# A minibinder for a Cytophagaceae replication initiation protein

The target was a replication initiation protein from Cytophagaceae.

Target sequence: MKKQIELYQDNFITEARYEMTETERNIMYMVISQVRPDDPLNKIYQVSIKEIASVMGSEEIYYDAYKKATAKIVTRLVEGYLPNGDFLQTTFAASATYKKGTGIIEIELSRKIRPFYVELKEKFTKIQLQAAMMLQSIHAKRIYELLCMYKT

Starting binder: NLIFDLVDLANEAHRALIRATAGEAEALARIVKAKLERILRDNGVNADVEETYELLYEFFKEYKQ

Here is the predicted structure of the unmutated complex.
Amino acid sequence: MKKQIELYQDNFITEARYEMTETERNIMYMVISQVRPDDPLNKIYQVSIKEIASVMGSEEIYYDAYKKATAKIVTRLVEGYLPNGDFLQTTFAASATYKKGTGIIEIELSRKIRPFYVELKEKFTKIQLQAAMMLQSIHAKRIYELLCMYKT
Amino acid sequence: NLIFDLVDLANEAHRALIRATAGEAEALARIVKAKLERILRDNGVNADVEETYELLYEFFKEYKQ
């Protein structure tokens, strides 16, 4: 794979407390890889189930497993302190819609998580998408993200 | 290259973390810090890794609880 796709997240996300499975994190990586600085507030991100399965090396698509993963992405607690000292509790996604007959999941970022991806400030983590996705454990993915936080 | 070196280190650190006891979390974080410094130096990156070390230590402690 020669194409390098970079994704960016505020260090808040890299440092946050949350639980997530490998599949859930990979779905989020695919969403984050599509983020542009000019994205409107109501942007809906499209994620291909087939593409995620391909990157994970899976030959079979189990829609029930993806539905369970997106249900968790909508409900899992993400919490941490903002730079001004405020304590934030939120979730990653406000909604996930499975588009009938397409293999596409439409994902809307939660209102409070969105700035950590779209409106990046000075303290953010640059992550190589393919590298992050090939790590087969949520804990290995989290370690990799922390290793990417080094300051030059 | 730097990307693959960091992936390799992440995998190595994860495998070591699985085997580690709770009392070994700090020692592991220091080993990972040293290896990260070497990887960055070998790739021509001049960087400060103290914050990464602190976060790795906290992550490893939480994992072993």

All structures and binding outcomes here were computed predictions, not measurements.

## Sites in the three helices and the loop

The first variant, L56P, replaced a leucine in binder helix 3 that packed against the target's Leu146. Its predicted affinity fell sharply relative to the starting design, which remained the incumbent. No reliable bound arrangement emerged. Proline lacks a backbone amide hydrogen and probably distorted the helix.

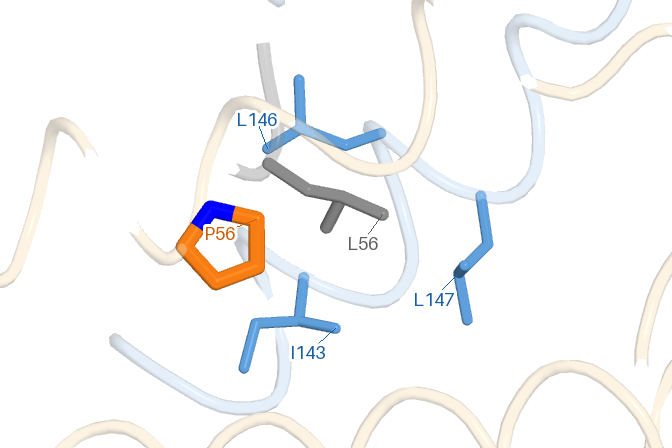
L56P overlaid on the earlier pose near Ile143, Leu146 and Leu147, with the old side chain gray, the new one orange and target residues blue. Each close-up shows one of several predicted models, with close polar atoms joined by dashes; only those that persist from model to model count as bonds in the text.

N46D changed a binder loop residue that only grazed the target's Lys151 and Thr152. In the model, it left the binder no better or worse at binding, and it was not kept. Aspartate stayed just as peripheral, apparently too far out for its charge to matter.

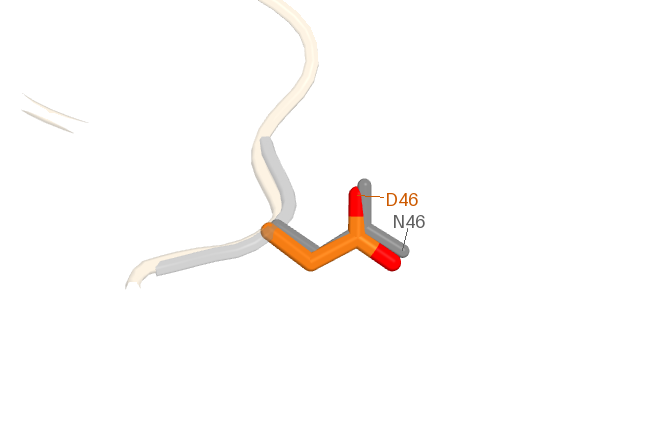
N46D, with no target residue near enough to draw.

A25V altered a site in binder helix 2 with no consistent target contact. Introducing it left predicted affinity about the same, so the incumbent stood. Valine did not engage the target either.

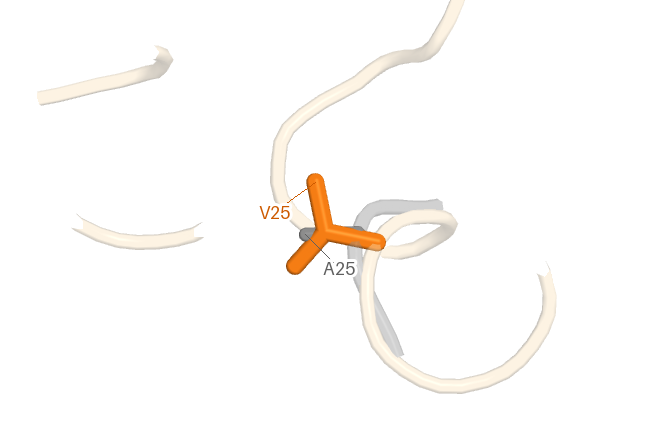
A25V, with no target residue within drawing range.

L6K replaced a leucine in binder helix 1 that rested on the target's Tyr144. Against the incumbent, it was predicted to be a far poorer binder and was dropped. The complex could not be modelled with confidence, plausibly because burying a charge in a hydrophobic contact costs favorable interactions with water.

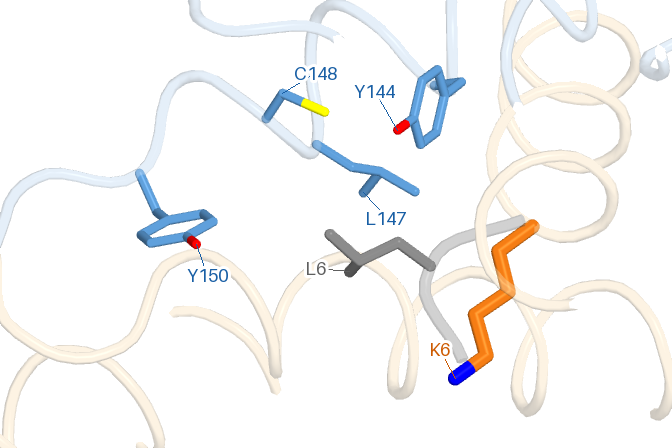
L6K overlaid on the earlier pose beside target Tyr144, Leu147, Cys148 and Tyr150.

L55Q changed a leucine in binder helix 3 that lay against the target's Glu15, Leu146 and Met149. Predicted affinity rose, and this variant became the incumbent. Gln55 still packed against Glu15 and Leu146 but lost Met149. A polar amide may have suited the neighboring carboxylate better than leucine did, although no hydrogen bond from it appeared.

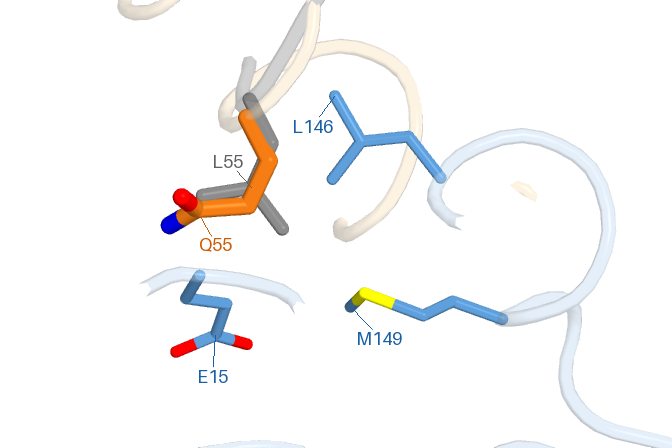
L55Q with target Glu15, Leu146 and Met149.

## The face of helix 1

A10L enlarged a binder alanine that sat against the target's Leu135 and Tyr144. In the model, the variant bound far worse than the incumbent and was rejected. It had no dependable docking position, suggesting that this close-packed site lacked room for leucine.

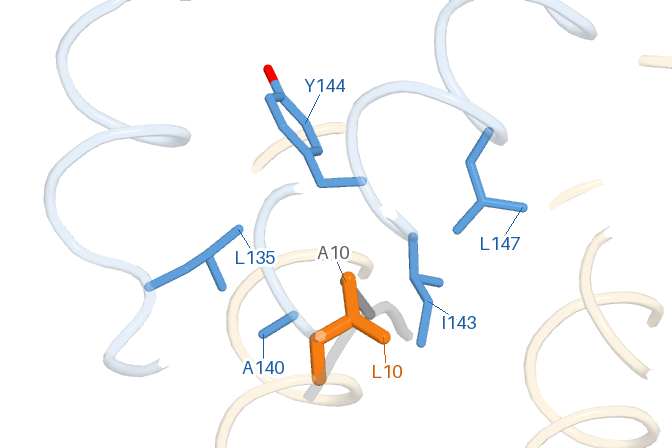
A10L among target Leu135, Ala140, Ile143, Tyr144 and Leu147.

H14A removed a binder histidine that hydrogen-bonded to the target's Ser137 and packed against His139 and Ala140. Introducing it lowered predicted affinity, so the histidine stayed. Alanine kept both packing partners, and binder Ala10 gained contact with target Ile143, but the hydrogen bond was gone. That loss was the likeliest cause.

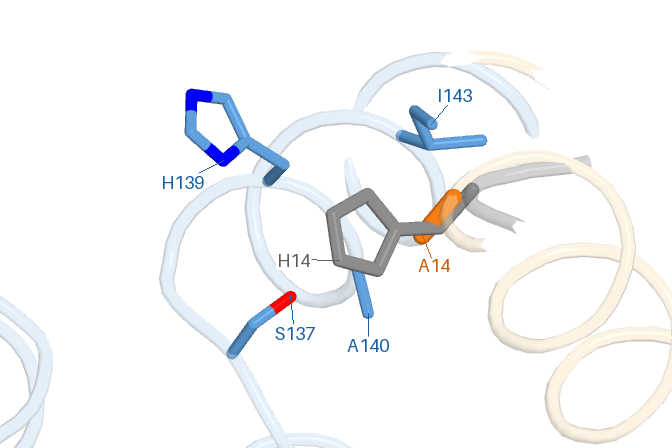
H14A with target Ser137, His139, Ala140 and Ile143.

V7A trimmed a binder valine that touched the target's Ala131, Leu135 and Tyr144. It was predicted to bind about as well as the incumbent and was not adopted. Ala7 retained only Tyr144, while the binder's Ala10 reached Ile143 and its Gln55 reached Met149. Either these gains compensated, or the lost contacts had contributed little.

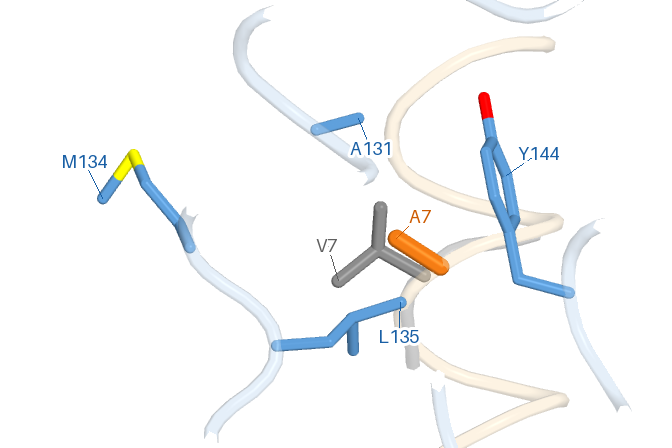
V7A with target Ala131, Met134, Leu135 and Tyr144.

## The loop and nearby helical sites

N46A returned to the binder asparagine that brushed the target's Lys151 and Thr152. Predicted affinity stayed level, and the incumbent was retained. Alanine made the same glancing contacts. Together with N46D, this suggested that the side chain mattered little.

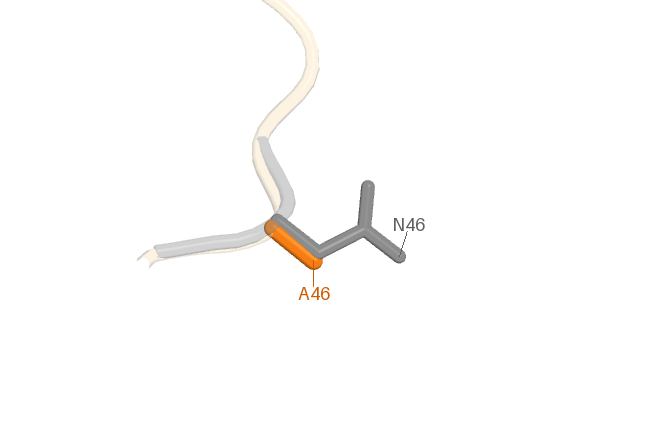
N46A, with no target residue close enough to show.

A13W replaced an alanine in binder helix 1 that packed against the target's Ile143. In the model, it left the binder much worse at binding and was discarded. No convincing complex formed, probably because the bulky indole kept the helix from lying against the target.

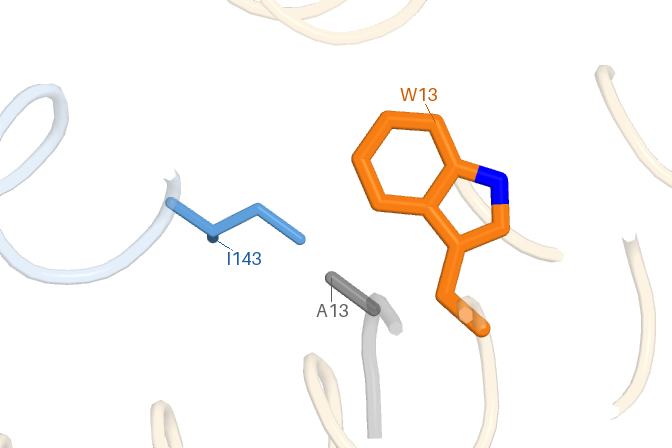
A13W beside target Ile143.

E62K reversed the charge of a glutamate in binder helix 3 that formed a salt bridge with the target's Arg17. Introducing it lowered predicted affinity greatly, and the glutamate was kept. Lysine made no lasting target contact. The replacement had presumably exchanged attraction to the arginine for repulsion.

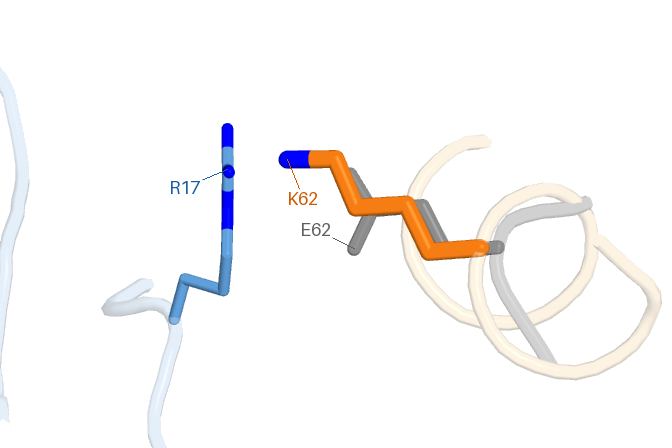
E62K with target Arg17.

A47Y enlarged a binder loop alanine that rested against the target's Tyr150 and Thr152. It was predicted to be a poorer binder than the incumbent and was set aside. Tyr47 packed against Met149 and Tyr150, the binder's Leu2 and Leu6 also reached Tyr150, and its Ala10 reached Ile143. However, two hydrogen bonds disappeared: one between the backbones of binder Asp48 and target Lys151, and one from binder Thr52 to the backbone of target Leu146. The ring seemed to have shifted the fit, with the added packing failing to repay those losses.

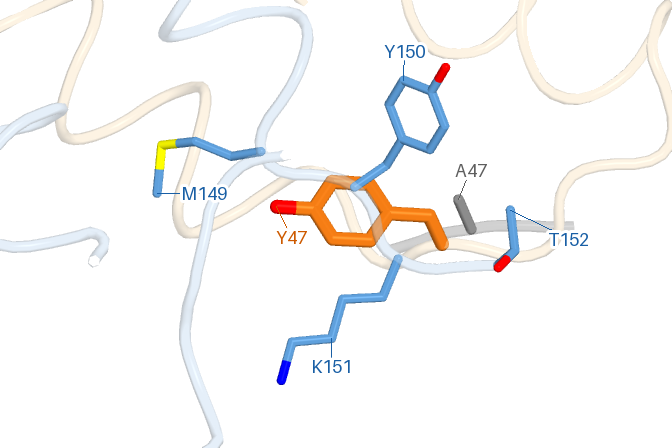
A47Y with target Met149, Tyr150, Lys151 and Thr152.

## Positions 10 and 3 of helix 1

A10F put an aromatic ring in place of the binder alanine facing the target's Leu135 and Tyr144. Predicted affinity fell steeply, and the incumbent stood. As with leucine, the binder found no reliable placement, again pointing to a shortage of space.

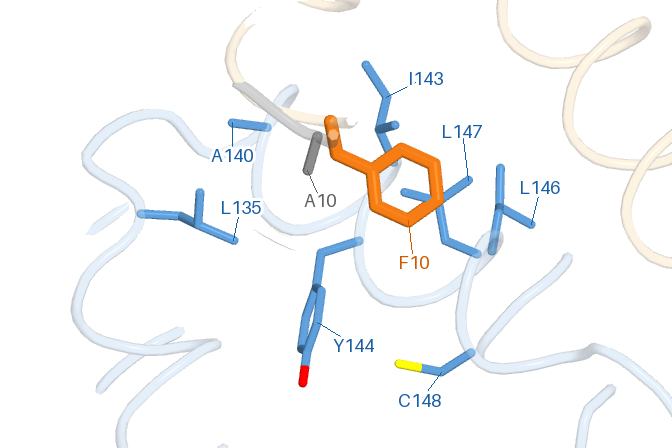
A10F overlaid on the earlier pose among target Leu135, Ala140, Ile143, Tyr144, Leu146, Leu147 and Cys148.

I3R replaced an isoleucine near the binder's amino terminus that packed against the target's Gln128. In the model, the variant bound better and became the incumbent, carrying L55Q with it. Arg3 kept Gln128 and added Ala131, while binder Gln55 lost its contact with target Leu146. No salt bridge appeared at Arg3, so the gain may have come from its longer reach, with the charged tip free to stay in water.

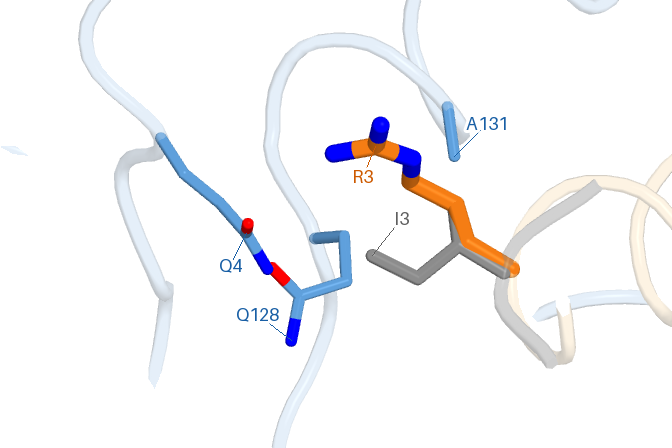
I3R with target Gln4, Gln128 and Ala131.

A10F was then tried on this new incumbent, where binder Ala10 still touched the target's Leu135 and Tyr144. Introducing it lowered predicted affinity drastically, and it was again rejected. No trustworthy complex emerged, so Arg3 had apparently not relieved the crowding.

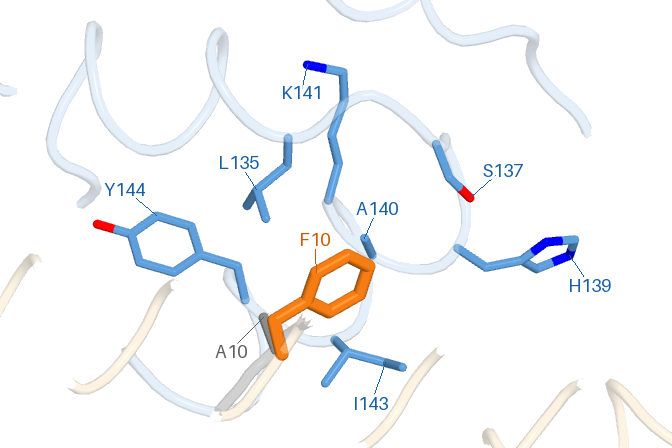
A10F overlaid on the earlier pose among target Leu135, Ser137, His139, Ala140, Lys141, Ile143 and Tyr144.

## Around the target's Lys151

E51Q neutralized a glutamate in binder helix 3 that formed a salt bridge with the target's Lys151, packed against Met149 and lay near the like-charged Glu15. It was predicted to bind about as well as the incumbent and was not kept. Gln51 retained Met149 and hydrogen-bonded to Glu15, while binder Gln55 regained Leu146. Relief of the repulsion, together with these gains, probably offset the lost salt bridge.

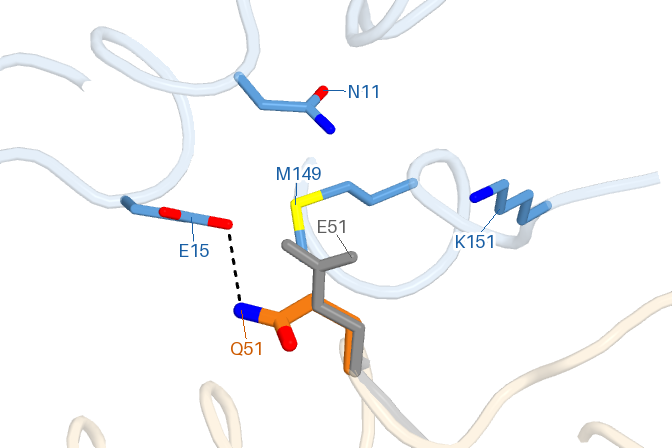
E51Q with target Asn11, Glu15, Met149 and Lys151.

D48G changed the binder loop residue whose backbone hydrogen-bonded to that of the target's Lys151. Predicted affinity fell sharply, leaving the incumbent in place. The variant could not be docked with confidence. Glycine can make the same backbone bond, so the contact alone did not explain this; added flexibility may have unsettled the loop.

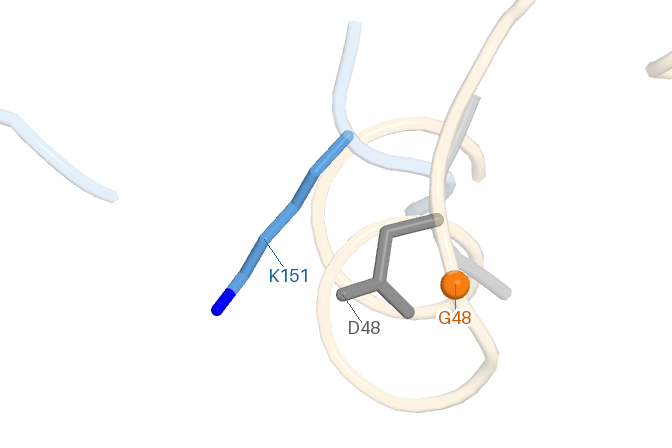
D48G overlaid on the earlier pose beside target Lys151.

## What the target wants from a binder

The best design was I3R+L55Q. It had a confidently modelled interface and was predicted to bind far better than the starting design.

Final binder: NLRFDLVDLANEAHRALIRATAGEAEALARIVKAKLERILRDNGVNADVEETYEQLYEFFKEYKQ

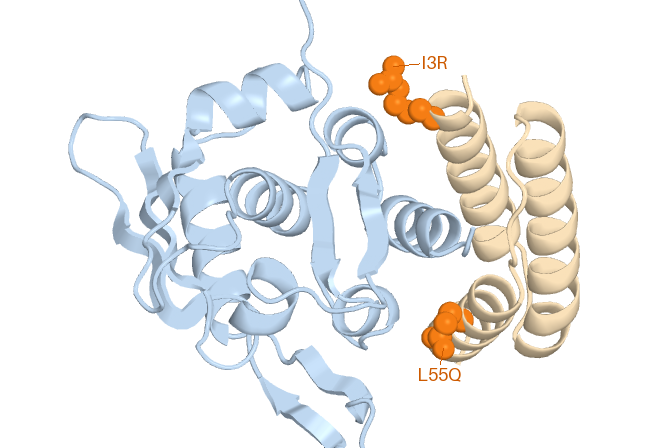
The final complex, with the target pale blue, the binder pale orange and the I3R+L55Q side chains as orange spheres.

The predictions favored a close-fitting, largely hydrophobic center. In binder helix 1, that meant leucine at position 6 against the target's Tyr144, and small residues at 10 and 13 against Leu135, Tyr144 and Ile143. In helix 3, binder Leu56 covered target Leu146. The binder's Leu9, Leu36, Leu40, Val45, Phe59, Phe60 and Tyr63 added packing but were never varied.

Around this center, the models favored polar binder residues: arginine at 3 by the target's Gln128 and Ala131, histidine at 14 for Ser137, and glutamine at 55 beside Glu15. Glutamate was strongly preferred to lysine at 62, although its salt bridge to Arg17 was not a consistent feature of the final model. The loop fared best with a small residue at 47 and with Asp48 holding its backbone bond to target Lys151.

Binder positions 7, 25, 46 and 51 tolerated the replacements tried. The predictions argued against bulk at 10, 13 and 47, positive charge at 6 and 62, alanine at 14, proline at 56 and glycine at 48.